Client: The target is a replication initiation protein from Gammaproteobacteria: MSELVVFKANELAISRYDLTEHETKLILCCVALLNPTIENPTRKERTVSFTYNQYAQMMNISRENAYGVLAKATRELMTRTVEIRNTLVKGFEIFQWTNYAKFSSEKLELVFSEEILPYLFPVKKIHKI

The starting minibinder is: SDEELMEILESYGEAGEYRELIKAMFSALADPSALPVILEFISKFAENKPRREEFKEYLLEEENQ

Folding the sequences together gives this model.
């Protein structure tokens, strides 16, 4: 709730979003695992997967705490939206960062929404807006 | 500043200092408004396939001592 829309150079920088520190770190870890060179990523190619132990290593936290931290951040991120103001379209767009998460015994599988992908990799995008 | 953050990230990325790179990104994310700058860095950094694969290996399978 303390986050404000900030006007910056790229489209995401001028968007409105409200993320906690843990949610942004989760996004960072996940985006680093995507392959930005895929031109039309399928749902599978928008999916990232890692074990709870791998997340503990990435975050430099104990294995004992990794699941709880990850699960909370993932659940919260599923509720977050991005609002993009577009001067060519009167109004704004709203979409999610992620739209699917599966927690199994050892790992998380998480899918980025189709709409967020162009903003994650601004050099190459799936479809023009 | 956004320019200072980008310079720091690029320096660590070019040097292959991935531990320091992730620490710098996490420290900057104490302010979530830094996320667009960090995503811009990752997008540019990940265009280099050898570097992208090296960083992914560090993130997923490297032992941090």
């Amino acid at each position: 709730m303390s986050e404000l829309v900030v006007f910056k150079a790229n489209e995401l920088a001028i968007s409105r979003y409200d993320l906690t520190e843990h949610e942004t770190k989760l996004i960072l870890c996940c985006v680093a695992l995507l392959n930005p060179t895929i031109e039309n990523p399928t749902r599978k190619e928008r999916t990232v997967s890692f074990t709870y132990n791998q997340y503990a290593q990435m975050m430099n936290i104990s294995r004992e705490n990794a699941y709880g931290v990850l699960a909370k951040a993932t659940r919260e991120l599923m509720t977050r939206t991005v609002e993009i103001r577009n001067t060519l379209v009167k109004g704004f767009e709203i979409f999610q960062w992620t739209n699917y998460a599966k927690f199994s015994s050892e790992k998380l599988e998480l899918v980025f929404s189709e709409e967020i992908l162009p903003y994650l990799f601004p050099v190459k995008k799936i479809h023009k807006i | 500043s956004d320019e200072e953050l980008m310079e720091i990230l690029e320096s660590y990325g070019e040097a292959g200092e991935y531990r320091e790179l992730i620490k710098a990104m996490f420290s900057a994310l104490a302010d979530p408004s830094a996320l667009p700058v960090i995503l811009e860095f990752i997008s540019k950094f990940a265009e280099n396939k050898p570097r992208r694969e090296e960083f992914k290996e560090y993130l997923l399978e490297e032992e941090n001592q």

Consultant: Every structure and outcome here is computed, so the verdicts reflect predicted interfaces rather than measured affinities.

Client: Does R52L undermine what the starting binder already does well against the target?

Consultant: Yes, it is predicted to undermine it badly. The binder's R52, in helix 4, skims the target's loop from L34 to T37, whereas leucine only grazes A32. The binder's I42 and F55 also lose their contacts with target L28 and A32. A long, polar side chain may suit that loop better than a short, greasy one.

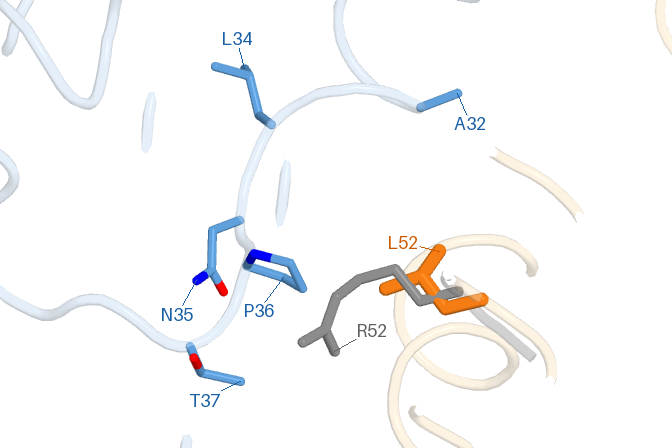
R52L beside target A32 and L34 to T37, with the old side chain gray, the new one orange and target residues blue. The close-ups each come from a single predicted structure, whose polar contacts are dashed; a bond that most other predictions lack is treated as absent in the text.

Client: Does the L60I variant still hold onto the target as well as before?

Consultant: No, its predicted hold is far poorer. L60, at the end of binder helix 4, rests against target L33 and Q54, and its backbone hydrogen-bonds to Q54. With isoleucine, the binder cannot be placed reliably. Branching closer to the backbone may spoil that fit.

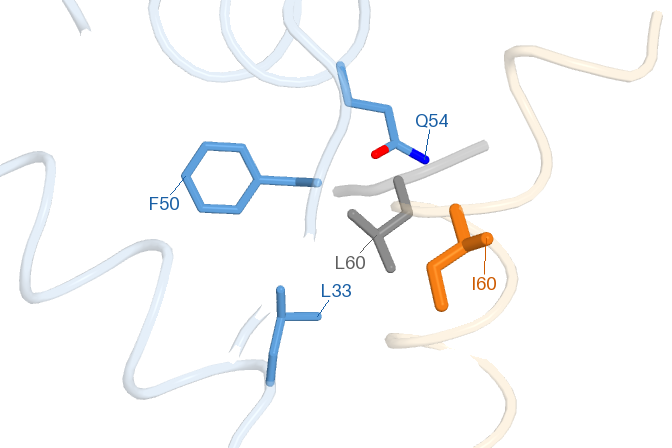
L60I with target L33, F50 and Q54.

Client: Would F26A/L39Y strengthen how the binder grips the target?

Consultant: No, the modelled grip is much weaker. F26 in binder helix 2 covers target K25, L28, C29 and M59, while L39 in helix 3 meets target V31 and L120. The variant has no dependable binding position. Alanine could leave a hollow and tyrosine could crowd its neighbours, but neither can be singled out.

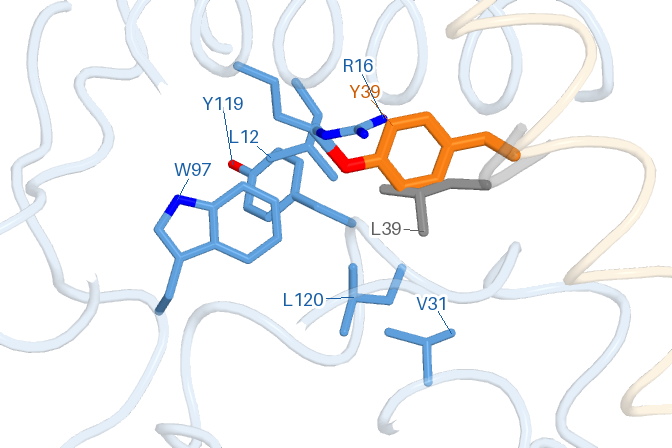
L39Y among target L12, R16, V31, W97, Y119 and L120.

Client: Does R52T undermine the baseline's fit?

Consultant: Yes, the prediction is plainly worse. Threonine gives up arginine's light touch on the target loop and finds no lasting partner. Binder I42 and F55 again come away from target L28 and A32. Threonine is polar, so polarity alone seems insufficient, and reach may matter too.

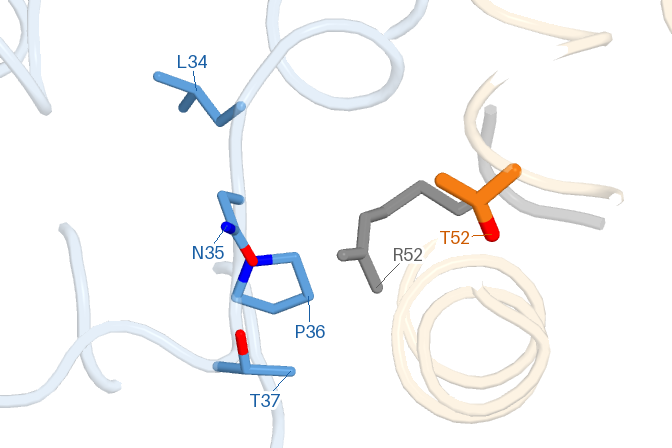
R52T near target L34, N35, P36 and T37.

Client: With S33N, does the binder hold on as well as before?

Consultant: Yes, just about as well in the model. Serine and asparagine, early in binder helix 3, both merely brush target Y17. That peripheral spot apparently accepts either small polar residue. The baseline keeps serine.

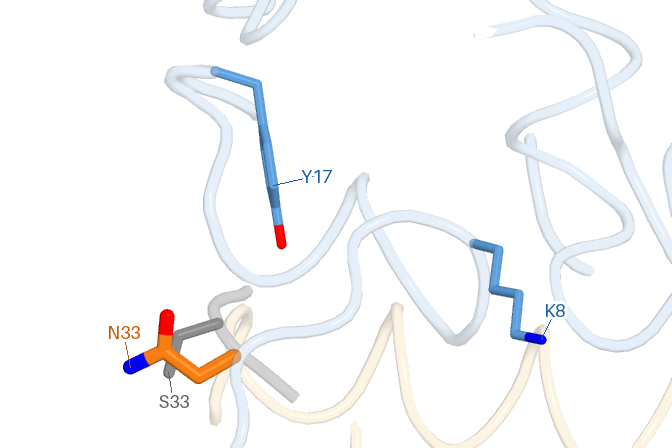
S33N with target K8 and Y17.

Client: Would P36A strengthen the grip?

Consultant: No, predicted binding stays roughly where it is. Proline in binder helix 3 lies against target L12 and A13, and alanine meets A9 instead. Binder I38 gains target L28, and binder E63 gains a backbone hydrogen bond to target Q57. However, binder L35 loses target W97 and I42 loses L28. These shifts may cancel out, and the edit is not kept.

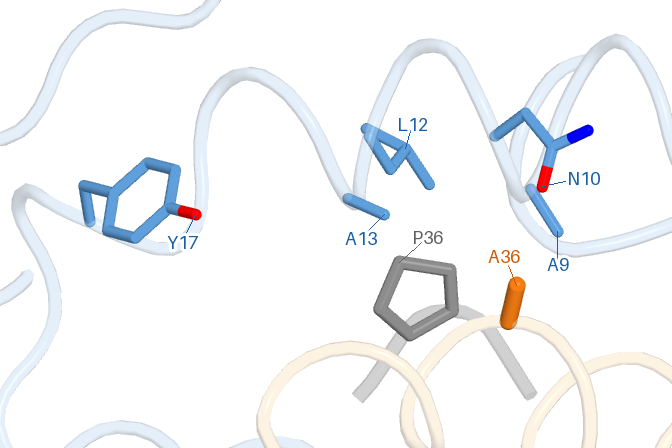
P36A with target A9, N10, L12, A13 and Y17.

Client: Does R52V undermine what the baseline does well?

Consultant: Yes, severely, according to the prediction. Valine makes no persistent contact where arginine skims the target loop. Binder S43 gains contact and a hydrogen bond with target V123, but binder L35 and F55 lose target W97 and A32. Each shorter residue tried at 52 costs that F55 contact, suggesting that arginine helps seat helix 4.

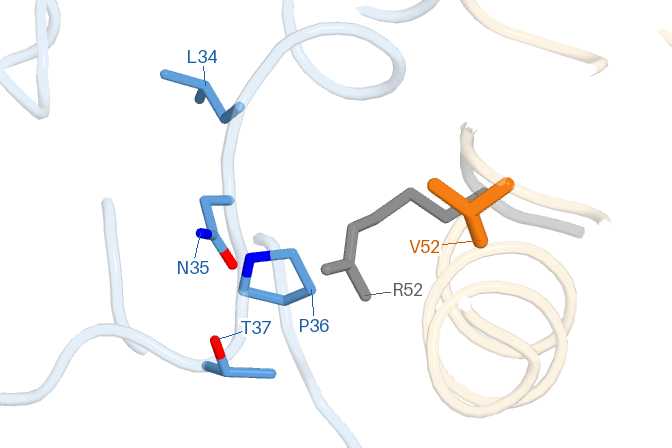
R52V beside target L34, N35, P36 and T37.

Client: Does the S43Y/L60I variant hold on as well as the baseline?

Consultant: No, it is expected to hold far less well. S43 in binder helix 3 normally sits against target F121 and P122, and L60 against target L33 and Q54, but this variant has no trustworthy placement. L60I does similar damage alone, so we learn little about tyrosine at 43.

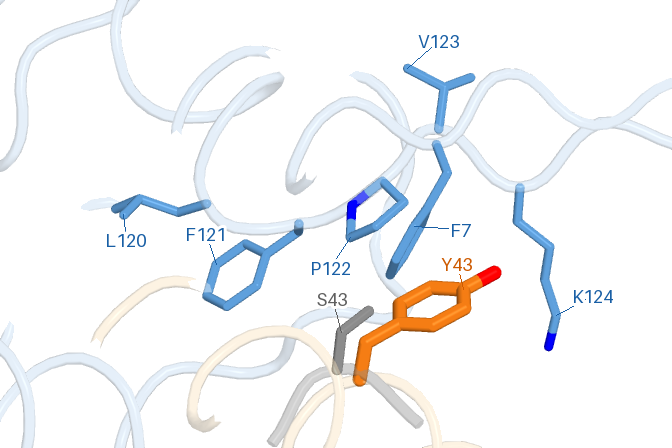
S43Y with target F7 and L120 to K124.

Client: Would L60Y tighten the grip?

Consultant: No, the computed grip weakens sharply. The model again cannot settle on how the binder sits, so nothing dependable replaces leucine's contacts with target L33 and Q54. Both an isomer and a larger aromatic fare badly here, which suggests that the site is selective for leucine's shape.

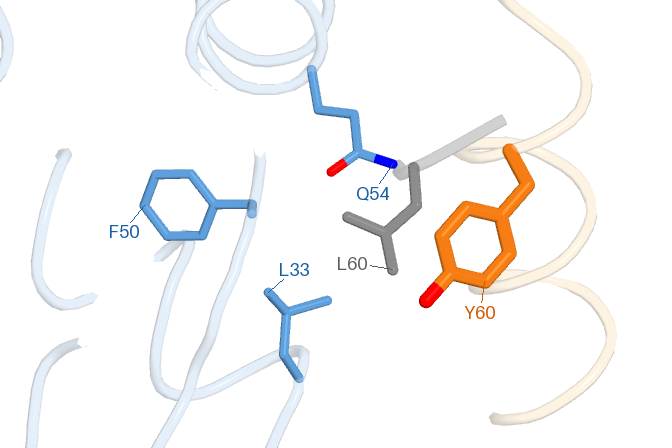
L60Y laid onto the earlier design's pose, with target L33, F50 and Q54.

Client: Does L35F/I42L undermine the baseline's strengths?

Consultant: No, it is predicted to build on them, and becomes the new baseline. Both positions lie in binder helix 3. Leucine at 35 touches target I27 and W97, and phenylalanine keeps those while adding Y17, T24 and L28. Position 42 moves from target L28 to V31. Binder I38 picks up L28 as M25 and F26 release it, and binder L39 loses target L120.

The broad ring plausibly fills this largely hydrophobic patch better, but the edits come together and share the credit.

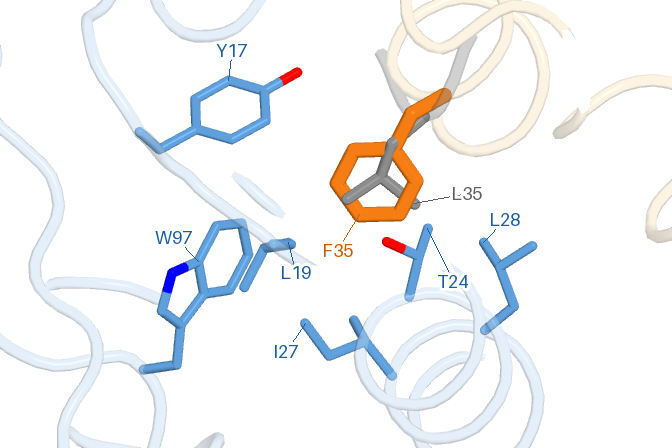
L35F among target Y17, L19, T24, I27, L28 and W97.

Client: Does R52Y hold on as well as this baseline?

Consultant: No, its modelled hold is poorer. In place of arginine's glancing loop contacts, tyrosine leans on target A32 and hydrogen-bonds to its backbone. Meanwhile binder F55 loses A32 and binder L42 loses target V31. The new bond apparently does not repay the disturbed packing.

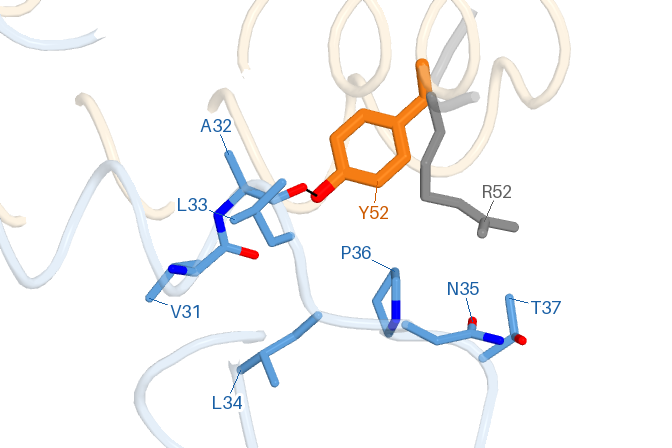
R52Y alongside target V31 to T37.

Client: Would K56R strengthen the grip?

Consultant: No, expected binding is about the same. Lysine in binder helix 4 lies against target L33. Arginine keeps that contact and adds a hydrogen bond to the L33 backbone, while binder L59 gains target A32. Either long, positive side chain seems adequate, and the baseline keeps lysine.

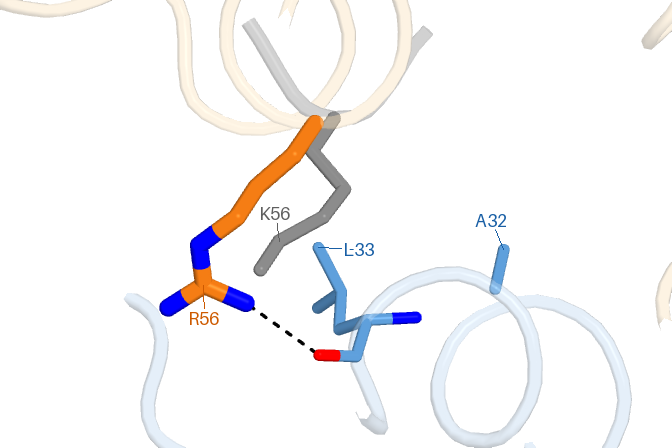
K56R with target A32 and L33.

Client: Does I22K undermine the baseline's fit?

Consultant: No, it keeps pace in the prediction. Isoleucine in binder helix 2 hardly reaches target M58. Lysine lies against it and hydrogen-bonds to the backbones of target Q57 and M58. The cost of restraining a flexible side chain may offset those bonds. The edit is not carried forward.

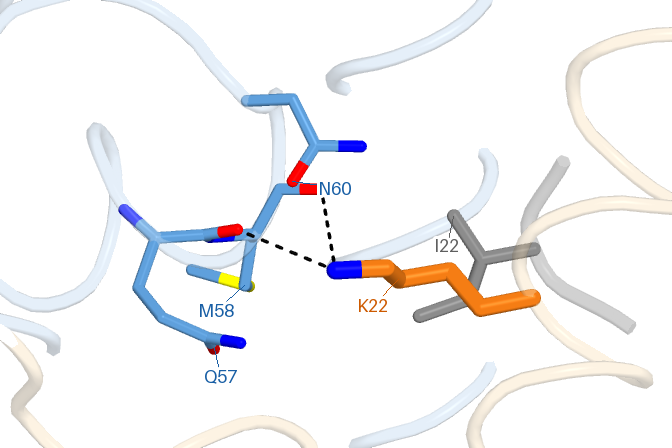
I22K near target Q57, M58 and N60.

Client: Does the F26M variant still hold on as well?

Consultant: No, it is predicted to hold much less well. The binder's phenylalanine contacts target K25, C29 and M59. Methionine keeps K25 and M59 but trades C29 for L28, and binder L39 regains target L120. Such modest shifts do not explain so large a drop, though a rigid ring may fill this space better than a flexible chain.

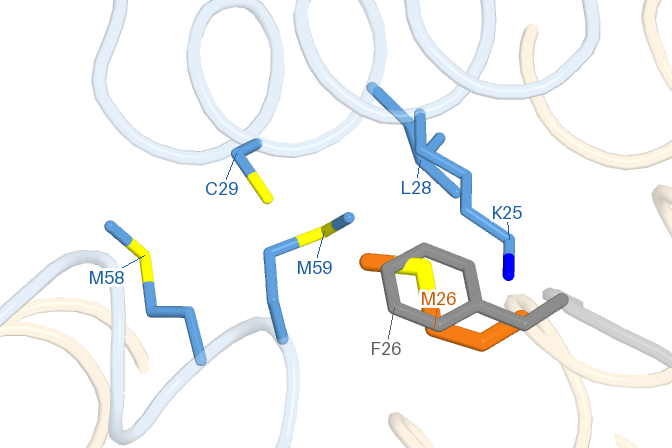
F26M with target K25, L28, C29, M58 and M59.

Client: Would E61S strengthen the grip?

Consultant: Yes, it strengthens predicted binding, and joins L35F/I42L in the baseline. Glutamate and serine, in the binder's tail after helix 4, both only graze target Q54 and Q57. The gains are elsewhere: binder R52 hydrogen-bonds to the backbone of target L34, and the backbone of binder E62 bonds to target R63. A smaller, uncharged residue may let the tail and adjoining helix settle better.

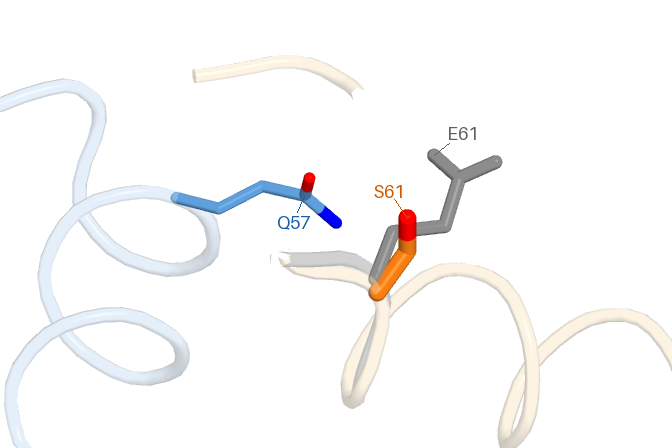
E61S beside target Q57.

Client: Does A30N/R52Y undermine what this baseline does well?

Consultant: Yes, the modelled interface is worse. Position 30, in binder helix 2, has no regular target partner with either residue. R52 bonds to the backbone of target L34 and rests on N35, whereas tyrosine bonds to the A32 and L34 backbones and rests on P36.

Binder F35 and L42 gain target L12 and A32. But binder L39 loses target V31, and binder S43 loses target F121 and its bond to the V123 backbone. This round alone cannot apportion the blame.

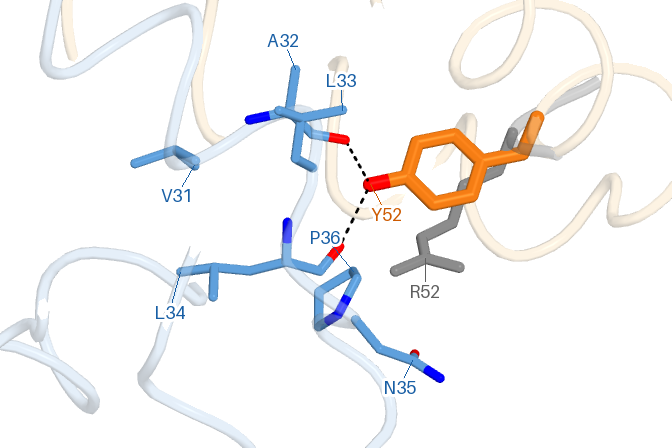
R52Y with target V31 to P36, in the variant also carrying A30N.

Client: With R52Y alone on this baseline, does the binder hold on as well?

Consultant: No, it again holds less well in the prediction, so the decline does not require A30N. Tyrosine bonds to the backbones of target A32 and L34 but lacks arginine's contact with N35. Binder L42 loses target V31, and binder S43 loses its bond to target V123. The stiff ring may secure its own bonds at the expense of helix 3.

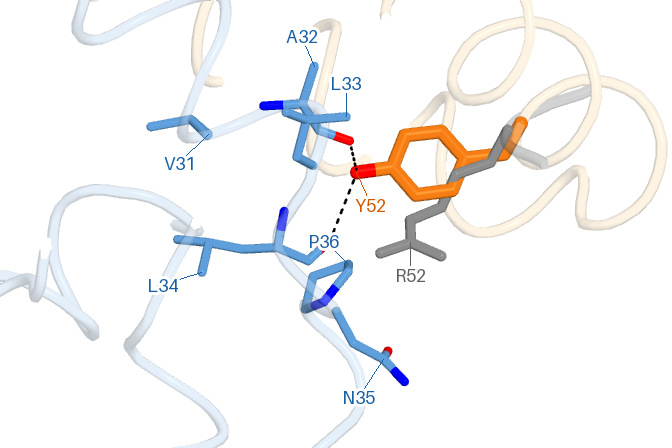
R52Y on its own, with target V31 to P36.

Client: Would Q65Y strengthen the grip?

Consultant: No, computed binding hardly moves. Glutamine, at the binder's very end, bonds to the backbone of target Q57 and touches target R63, while tyrosine has no consistent partner. The bonds from binder R52 to target L34 and binder E62 to target R63 also disappear. The contacts do not explain the unchanged outcome, and they caution against crediting those bonds alone for the E61S gain. The baseline keeps glutamine.

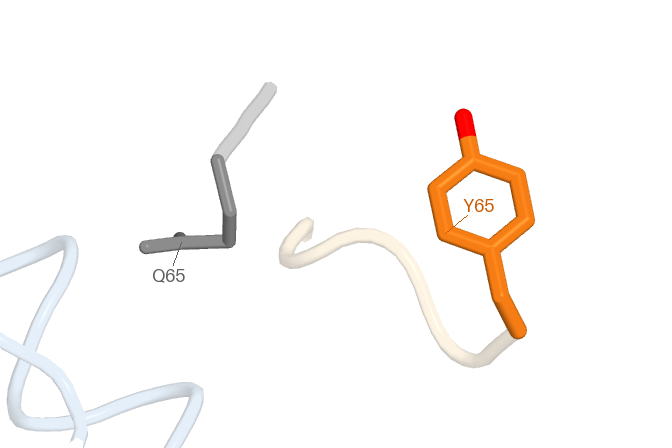
Q65Y with the old binder laid onto the new pose and no target residue close enough to be drawn.

Client: Which design comes out best overall?

Consultant: The one carrying L35F/I42L/E61S, whose interface is confidently predicted and improves on the start: SDEELMEILESYGEAGEYRELIKAMFSALADPSAFPVILEFLSKFAENKPRREEFKEYLLSEENQ

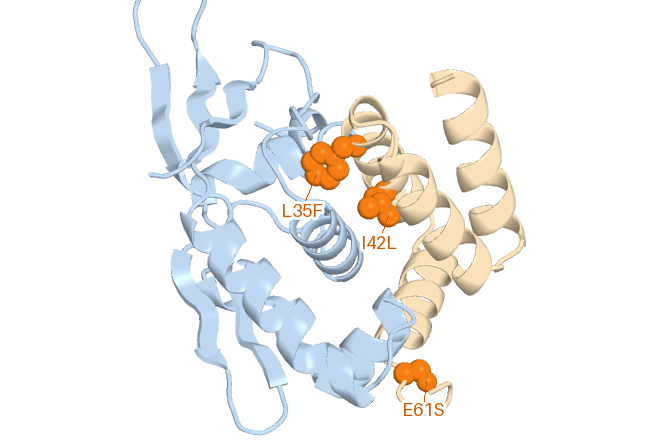
The whole final complex, with the target pale blue, the binder pale orange and side chains that differ from the start as orange spheres.

Client: What does this target want from a binder?

Consultant: The predictions favor hydrophobic cover along the target's helix from T24 to L33. Binder F26 and L29 supply it from helix 2, F35, I38, L39 and L42 from helix 3, and F55, L59 and L60 from helix 4. They favor phenylalanine at 26 over methionine, and phenylalanine at 35, reaching target W97, in combination with leucine at 42. At 60 they favor leucine against target L33 and Q54, with isoleucine and tyrosine to be avoided.

Around that core, they favor arginine at 52 beside target L34 and N35, since leucine, valine, threonine and tyrosine all fare worse. Small, neutral serine is preferred to glutamate at 61. Binder S43 meets target F121 to K124, though its role is never tested alone. Positions 22, 33, 36, 56 and 65 tolerate the edits tried without gaining from them. An added hydrogen bond is no guarantee of better predicted binding, particularly when hydrophobic contacts are lost nearby.